Q: What surface of the target does this binder cover?

A: The target is the toxin YhaV from Alphaproteobacteria. The binder, a nanobody, covers a helical face of mixed hydrophobic and charged residues, along with a loop near the N-terminus and the C-terminal tail. All structures and effects here are computed predictions, and real binding may differ.

Q: The target sequence is: MKRKPVPEGLTVNGWTLYAHPLFLEQLEKLTLAVERAREKDPGGYASTANAKLLAALRKLMFEVIPVDPARPEFRQGGTLGPARKHWFRAKFGNGRFRLFFRYSTAAKIIILAWVNDSDTLRTYGAKTDAYAVFKTMLDKGNPPEDWNALLKASQSLAEK

The starting nanobody, numbered sequentially rather than by an antibody scheme, is: EVQLVESGGGVVQPGGSLRLSCAASGFKLTIHQLYWYRQAAGIERELIASIIILGVIQYVDSVKGRFTISRDNSENTMYLQMNSLRAEDTGLYYCASRSISGSPEERNIRYWGQGTLVTVSS

Here is the predicted structure of the unmutated complex.
Amino acid sequence: MKRKPVPEGLTVNGWTLYAHPLFLEQLEKLTLAVERAREKDPGGYASTANAKLLAALRKLMFEVIPVDPARPEFRQGGTLGPARKHWFRAKFGNGRFRLFFRYSTAAKIIILAWVNDSDTLRTYGAKTDAYAVFKTMLDKGNPPEDWNALLKASQSLAEK
Amino acid sequence: EVQLVESGGGVVQPGGSLRLSCAASGFKLTIHQLYWYRQAAGIERELIASIIILGVIQYVDSVKGRFTISRDNSENTMYLQMNSLRAEDTGLYYCASRSISGSPEERNIRYWGQGTLVTVSS
Repeated sequence: MKRKPVPEGLTVNGWTLYAHPLFLEQLEKLTLAVERAREKDPGGYASTANAKLLAALRKLMFEVIPVDPARPEFRQGGTLGPARKHWFRAKFGNGRFRLFFRYSTAAKIIILAWVNDSDTLRTYGAKTDAYAVFKTMLDKGNPPEDWNALLKASQSLAEK
Repeated sequence: EVQLVESGGGVVQPGGSLRLSCAASGFKLTIHQLYWYRQAAGIERELIASIIILGVIQYVDSVKGRFTISRDNSENTMYLQMNSLRAEDTGLYYCASRSISGSPEERNIRYWGQGTLVTVSS
């Protein structure tokens, strides 16, 4: 039995991109921080840590992950626990950062859920493992573990 | 209050150019997904260009290479530069935006302008 049709709008290499509110909030904060930096120093803002992070996330979301979200380098294995192998992540920033996501081949949907960004390091401390943080978030139900609940909570980046 | 106001429509000959503006108030364009739609008489409104989150730009095939979407964050204004206009580009042009944060109800809100008319004829 097929899922209902994929929502219209933007696809990237055949995939429809969604983002969970946790990740959307991170993108919003990061975008505003970069905009403030650009206003303060239009010629130099692109070399700031936040601008580099935003550029890396854009590339992962729209150029790297949609080529093939099933690639072995995105598998975290059993690090989040043996029942959570359906969670994937893209490492970046010399291994400091991980963008966590899920996908459905049947629906051709990628859901981008959370990144252990600079605010995460300040909030949870430099010694805190990104996997431990995300595992705790999943244990508390945000983001939801169930695919349908996760998709329902998430927003398509496409619009028709 | 949230508003989008289009301007810049008019009458132009085939091959000509127009620049449409969409001025926003009540929210910042930098944290919304932004769209241009057009509607010809008797036809459903069609998406033609968008700026989605992180500044990613998309066009439908019929306008690629001729139309350029952009925004000026300091003026909180989005633009559509339309070049090499054709008779088939005639229609009512709308800007639209969508919040990508907040509650499910807030994320379903679409903000629409009133439209600006573009007529391409000799």

The parent is always the best design so far. Binder V56, in CDR2, rests against target R58 and F62. Does V56T strengthen or weaken the complex?

A: It is predicted to weaken it, so the parent stays. T56 only grazes those residues. Threonine swaps a methyl for a hydroxyl, which probably suits the phenylalanine ring less well.

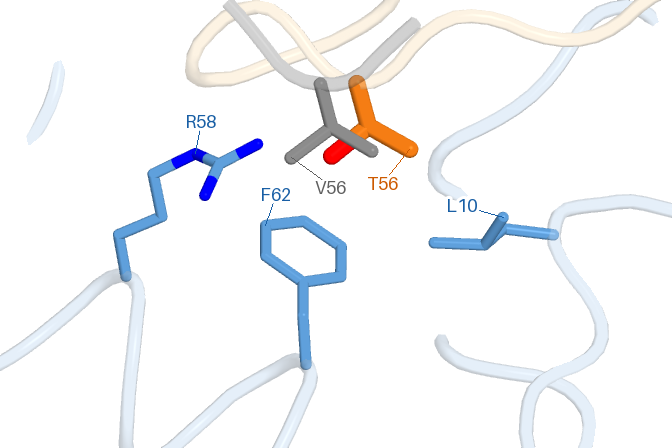
V56T near target L10, R58 and F62, with the old side chain gray, the new one orange and target residues blue. Dashes in these pictures mark polar contacts in a single prediction; the discussion ignores those that don't recur across predictions.

Q: Binder I100, in CDR3, just brushes target L24. Does I100L impair binding?

A: No, predicted binding is about the same, and the parent is kept. Leucine makes the same marginal contact, plausibly because the two side chains are so alike.

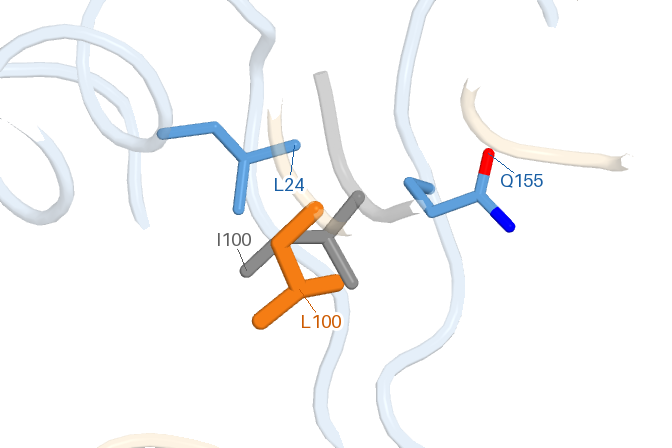
I100L beside target L24 and Q155.

Q: Binder S101, in CDR3, touches and hydrogen-bonds to target E28. What is the expected effect of S101N?

A: Essentially none is expected, and serine stays. Asparagine keeps both interactions, so either small donor seems to serve the carboxylate.

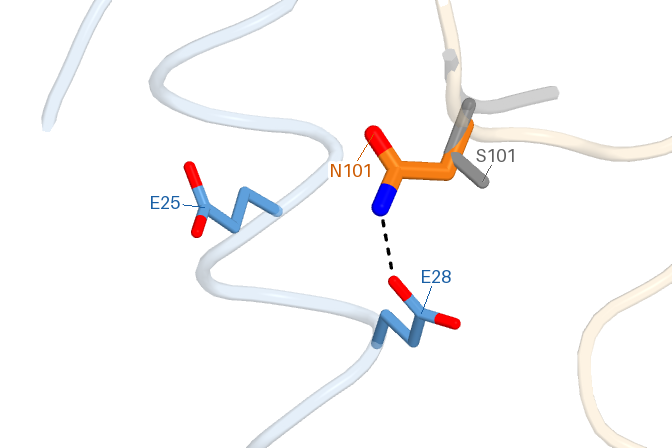
S101N beside target E25 and E28.

Q: Binder T30, in CDR1, lies against target E35. Does T30V make the complex stronger or weaker?

A: Stronger, as modelled, and this variant becomes the parent. V30 sits against target T31, which binder I31 now contacts too. Replacing the hydroxyl with a methyl may help the loop settle on the helix.

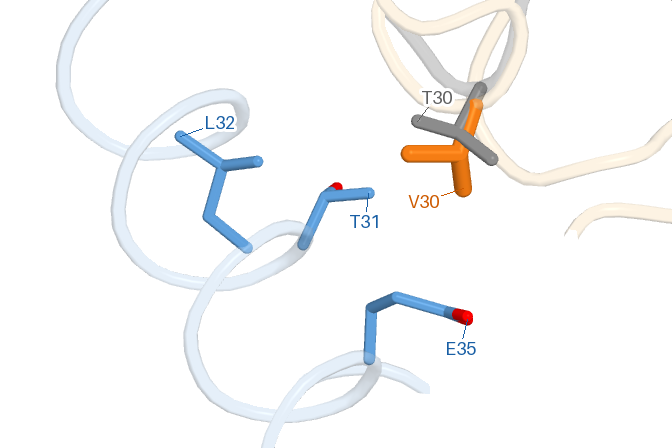
T30V with target T31, L32 and E35.

Q: In this parent, binder V56 meets target R58 and F62, and binder I100 meets target E28. Do V56Y and I100L together impair binding?

A: No, they improve predicted binding, and both are carried forward. Y56 spans target V12 and F62, and L100 rests on target L24. Binder L54 gains target L57 and the backbone of binder G55 bonds to target R58, although some packing elsewhere is lost. The tyrosine ring may usefully bridge loop and helix, but this pair does not separate the two mutations.

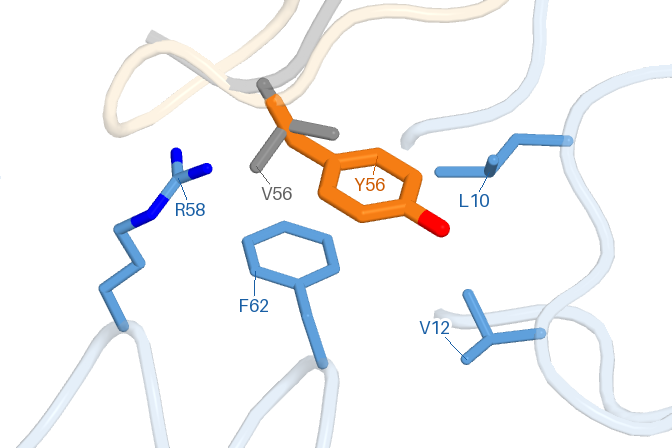
V56Y with target L10, V12, R58 and F62.

Q: Binder V30 contacts target T31. What should the reversal, V30T, do to binding?

A: It is expected to diminish it, so valine stays. T30 hardly reaches target T31 or E35, and binder I31 loses T31 as well. This supports a preference for a nonpolar side chain here.

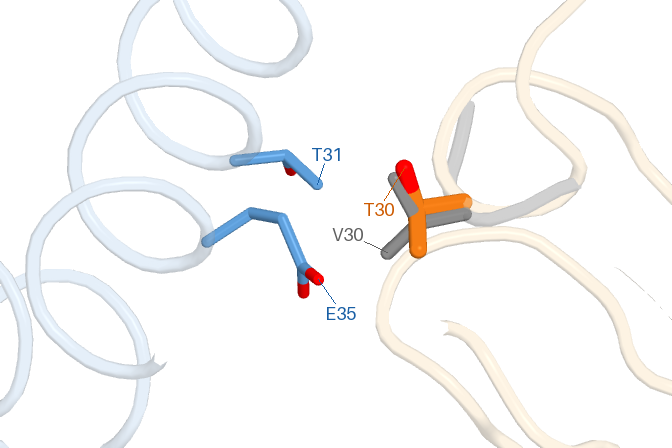
V30T beside target T31 and E35.

Q: Binder Y56 lies on target V12 and F62. Does Y56M strengthen or weaken the complex?

A: It weakens the modelled complex, and the parent stands. M56 keeps F62 but loses V12, despite some new contacts elsewhere. A flexible chain probably covers this patch less well than a broad ring.

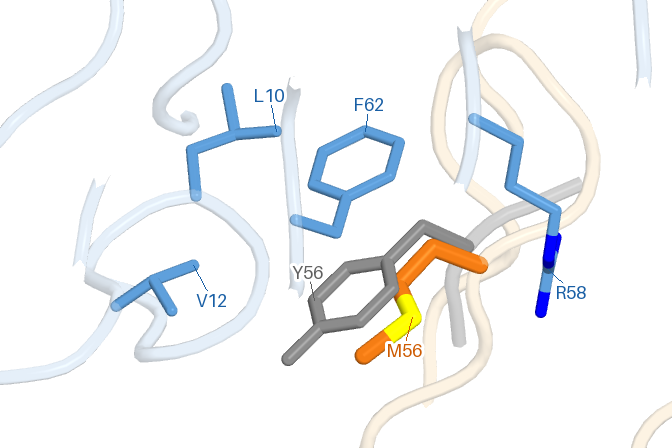
Y56M with target L10, V12, R58 and F62.

Q: Binder L54, in CDR2, nestles among the target's L27, L54, L57, R58 and M61, and its backbone bonds to R58. Binder Y56 covers target V12 and F62. Does L54F with Y56V impair binding?

A: Yes, predicted binding is severely impaired, and neither is kept. F54 retains those neighbors and adds F62, but the backbone bonds from binder positions 54 and 55 to target R58 disappear. V56 misses V12, and binder I52 and Q58 lose their packing. The larger ring may displace CDR2, though either mutation could contribute.

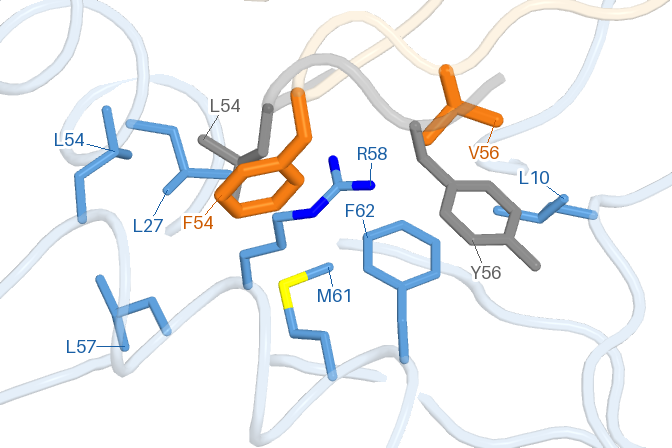
L54F and Y56V among target L10, L27, L54, L57, R58, M61 and F62.

Q: Binder Q58, in CDR2, leans on target L10. What is the expected effect of Q58M?

A: Binding is expected to fall sharply, so glutamine stays. The variant cannot be placed reliably on the target, leaving no contacts to explain the drop. The polar amide may matter, but that is a guess.

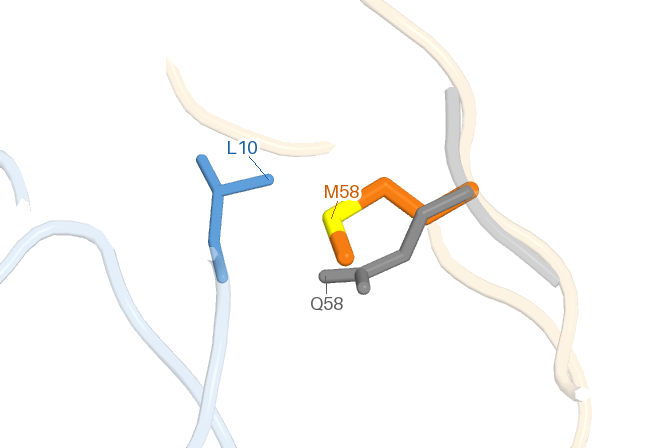
Q58M near target L10, with the variant laid onto the parent's pose.

Q: Does Y56R, replacing the binder's ring on target V12 and F62, strengthen or weaken the complex?

A: The prediction is a weaker complex, and tyrosine is retained. R56 still reaches both residues, but binder L54 loses target L57, and binder G55 loses its bond to target R58. Reach alone seems insufficient, and a positive charge near R58 may be unfavorable.

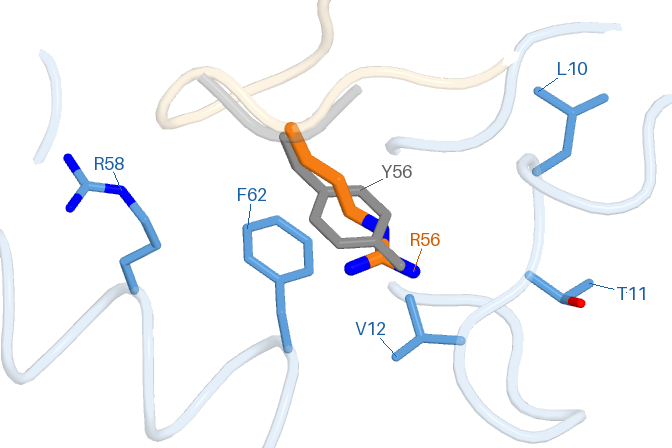
Y56R with target L10, T11, V12, R58 and F62.

Q: Binder Y35, in CDR1, presses on target E159 and hydrogen-bonds to it. Does Y35V impair binding?

A: No, computed binding improves, making this the new parent. V35 still touches E159. The hydrogen bonds from binder Y35 and Y37 to E159 go, but binder Q33 now bonds to it, binder S50 contacts it, and binder L47 meets target K160. A smaller side chain may let the tail fit more closely.

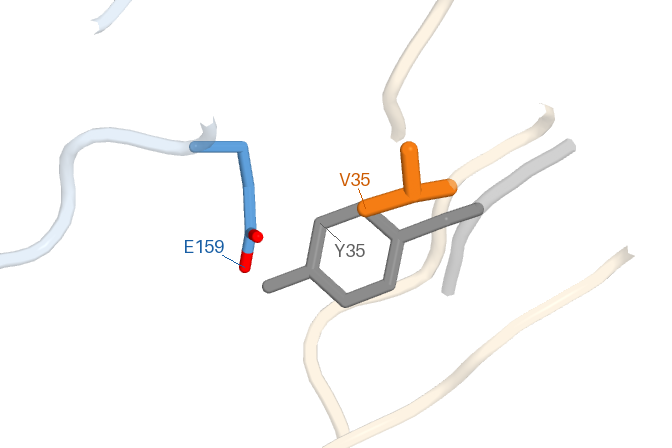
Y35V beside target E159.

Q: Binder I53, in CDR2, touches target L27 and L157. What effect is expected from I53W?

A: A large loss of binding is expected, so it is not adopted. W53 keeps L27, meets target E28 and bonds to target T31, but gives up L157, while binder L54 loses target L57. Tryptophan is probably too bulky to fit between helix and tail.

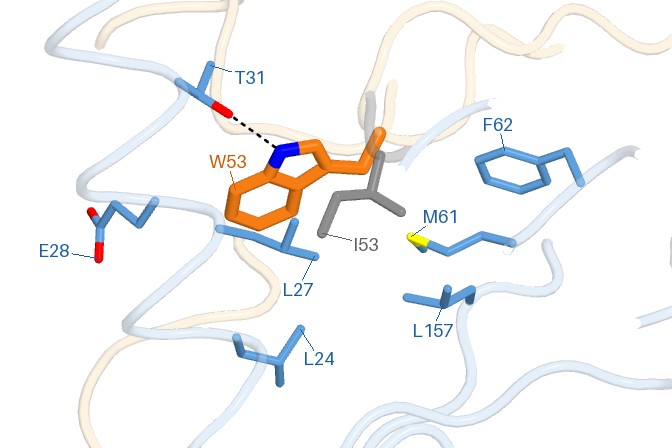
I53W among target L24, L27, E28, T31, M61, F62 and L157.

Q: Binder R110, in CDR3, forms a salt bridge with target E159, while binder Y56 covers target V12 and F62. Do Y56V and R110I strengthen or weaken the complex?

A: They weaken it in the prediction, leaving the parent unchanged. I110 has no lasting target contact, V56 keeps only F62, and binder Q58 loses a bond to the backbone of target T11. Both lost charge pairing and reduced packing could be responsible.

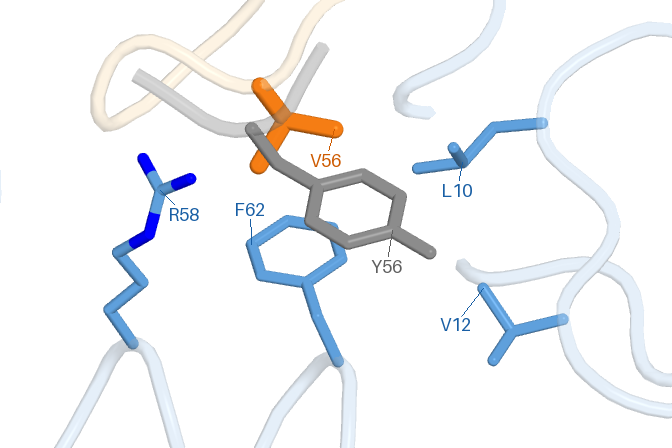
Y56V with target L10, V12, R58 and F62.

Q: Binder Q33, in CDR1, touches target L157 and bonds to its backbone and to E159. Binder R98, in CDR3, bonds to the backbone of target S156 and A158 and pairs with E159. Does Q33F with R98K impair binding?

A: Yes, modelled binding suffers greatly, and both are dropped. F33 still touches L157 and K98 keeps the salt bridge, but their hydrogen bonds to the tail's backbone are gone, as is the bond from position 33 to E159. Charge and packing apparently cannot replace that network, though each mutation's share is unknown.

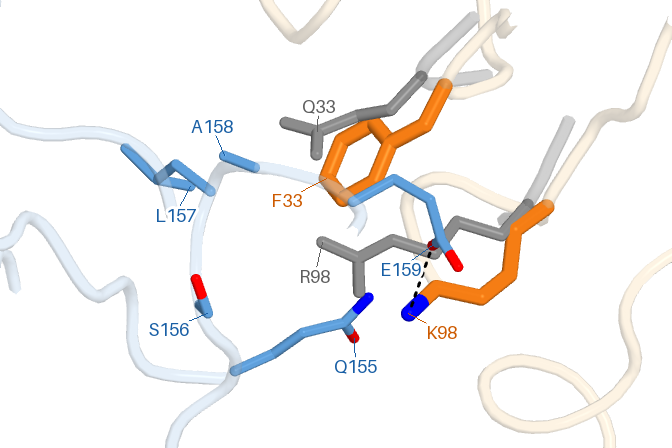
R98K and Q33F along target Q155, S156, L157, A158 and E159.

Q: Binder L54 sits among the target's L27, L54, L57, R58 and M61. What is the expected effect of L54V?

A: It is expected to diminish binding greatly, so leucine stays. V54 picks up target F62 but loses L57, M61 and the backbone bond to R58, and binder Y56 leaves target V12. Valine is likely too short to fill the pocket.

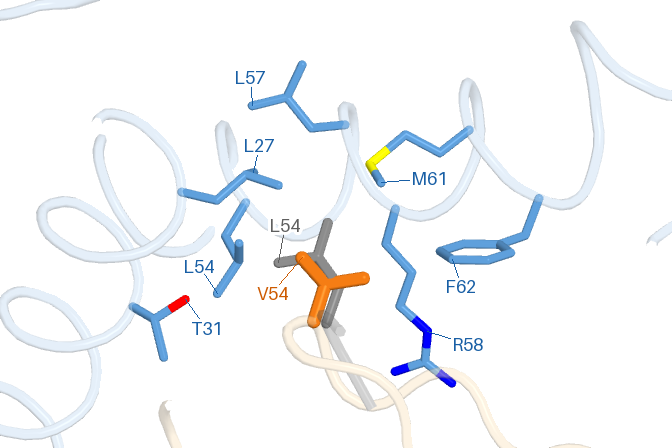
L54V among target L27, T31, L54, L57, R58, M61 and F62.

Q: Binder I52, in CDR2, rests on target F62, and binder Q33 bonds to target L157 and E159. Do Q33F and I52L make the complex stronger or weaker?

A: Much weaker, by prediction, and the parent remains. F33 contacts E159 without hydrogen bonds, and L52 only skims F62 and L157. Both variants containing Q33F fare badly, which casts suspicion on it, but neither isolates it.

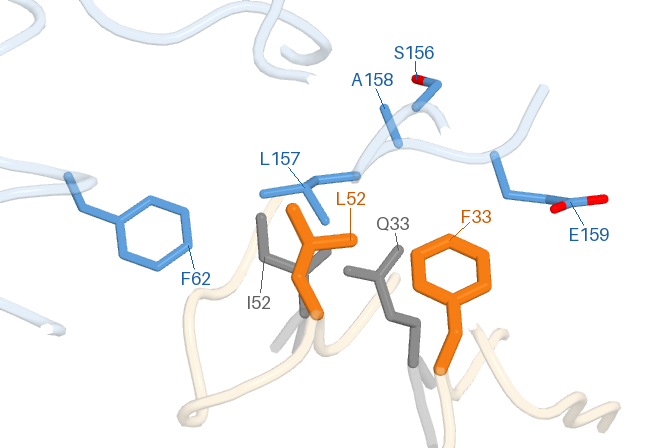
Q33F and I52L with target F62, S156, L157, A158 and E159.

Q: Which design is best overall?

A: The one carrying T30V, Y35V, V56Y and I100L. It is predicted to bind far better than the start, with a confidently modelled interface. Its sequence is: EVQLVESGGGVVQPGGSLRLSCAASGFKLVIHQLVWYRQAAGIERELIASIIILGYIQYVDSVKGRFTISRDNSENTMYLQMNSLRAEDTGLYYCASRSLSGSPEERNIRYWGQGTLVTVSS

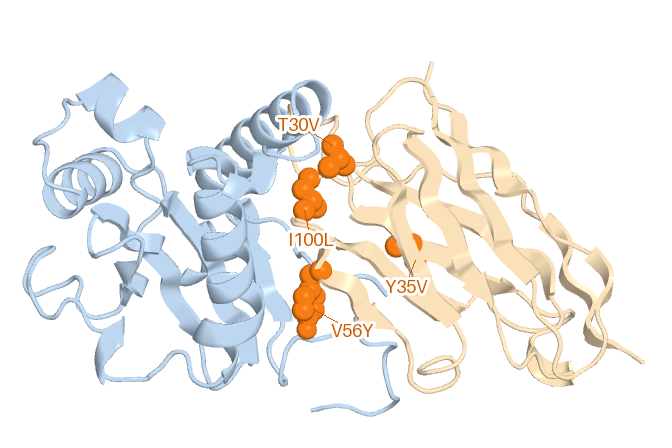
The whole final complex, with the target pale blue, the binder pale orange and side chains that differ from the start as orange spheres.

Q: What does this target want from a binder?

A: On the helical face, the predictions favor well-fitted nonpolar side chains: binder L54 in the pocket, I53 between helix and tail, and V30 against target T31. They also favor tyrosine at binder position 56, across target V12 and F62, and glutamine at 58 beside the N-terminal loop.

At the tail, the favored design offers hydrogen bonds and positive charge around target E159 through binder Q33, R98 and R110, although the evidence for these comes from paired mutations. Valine does better than tyrosine at binder position 35, while positions 100 and 101 tolerate conservative changes.

The predictions argue against shrinking binder L54, putting tryptophan at 53, threonine at 30 or methionine at 58, trading the ring at 56 for a flexible chain, and giving up the hydrogen bonds to the tail's backbone.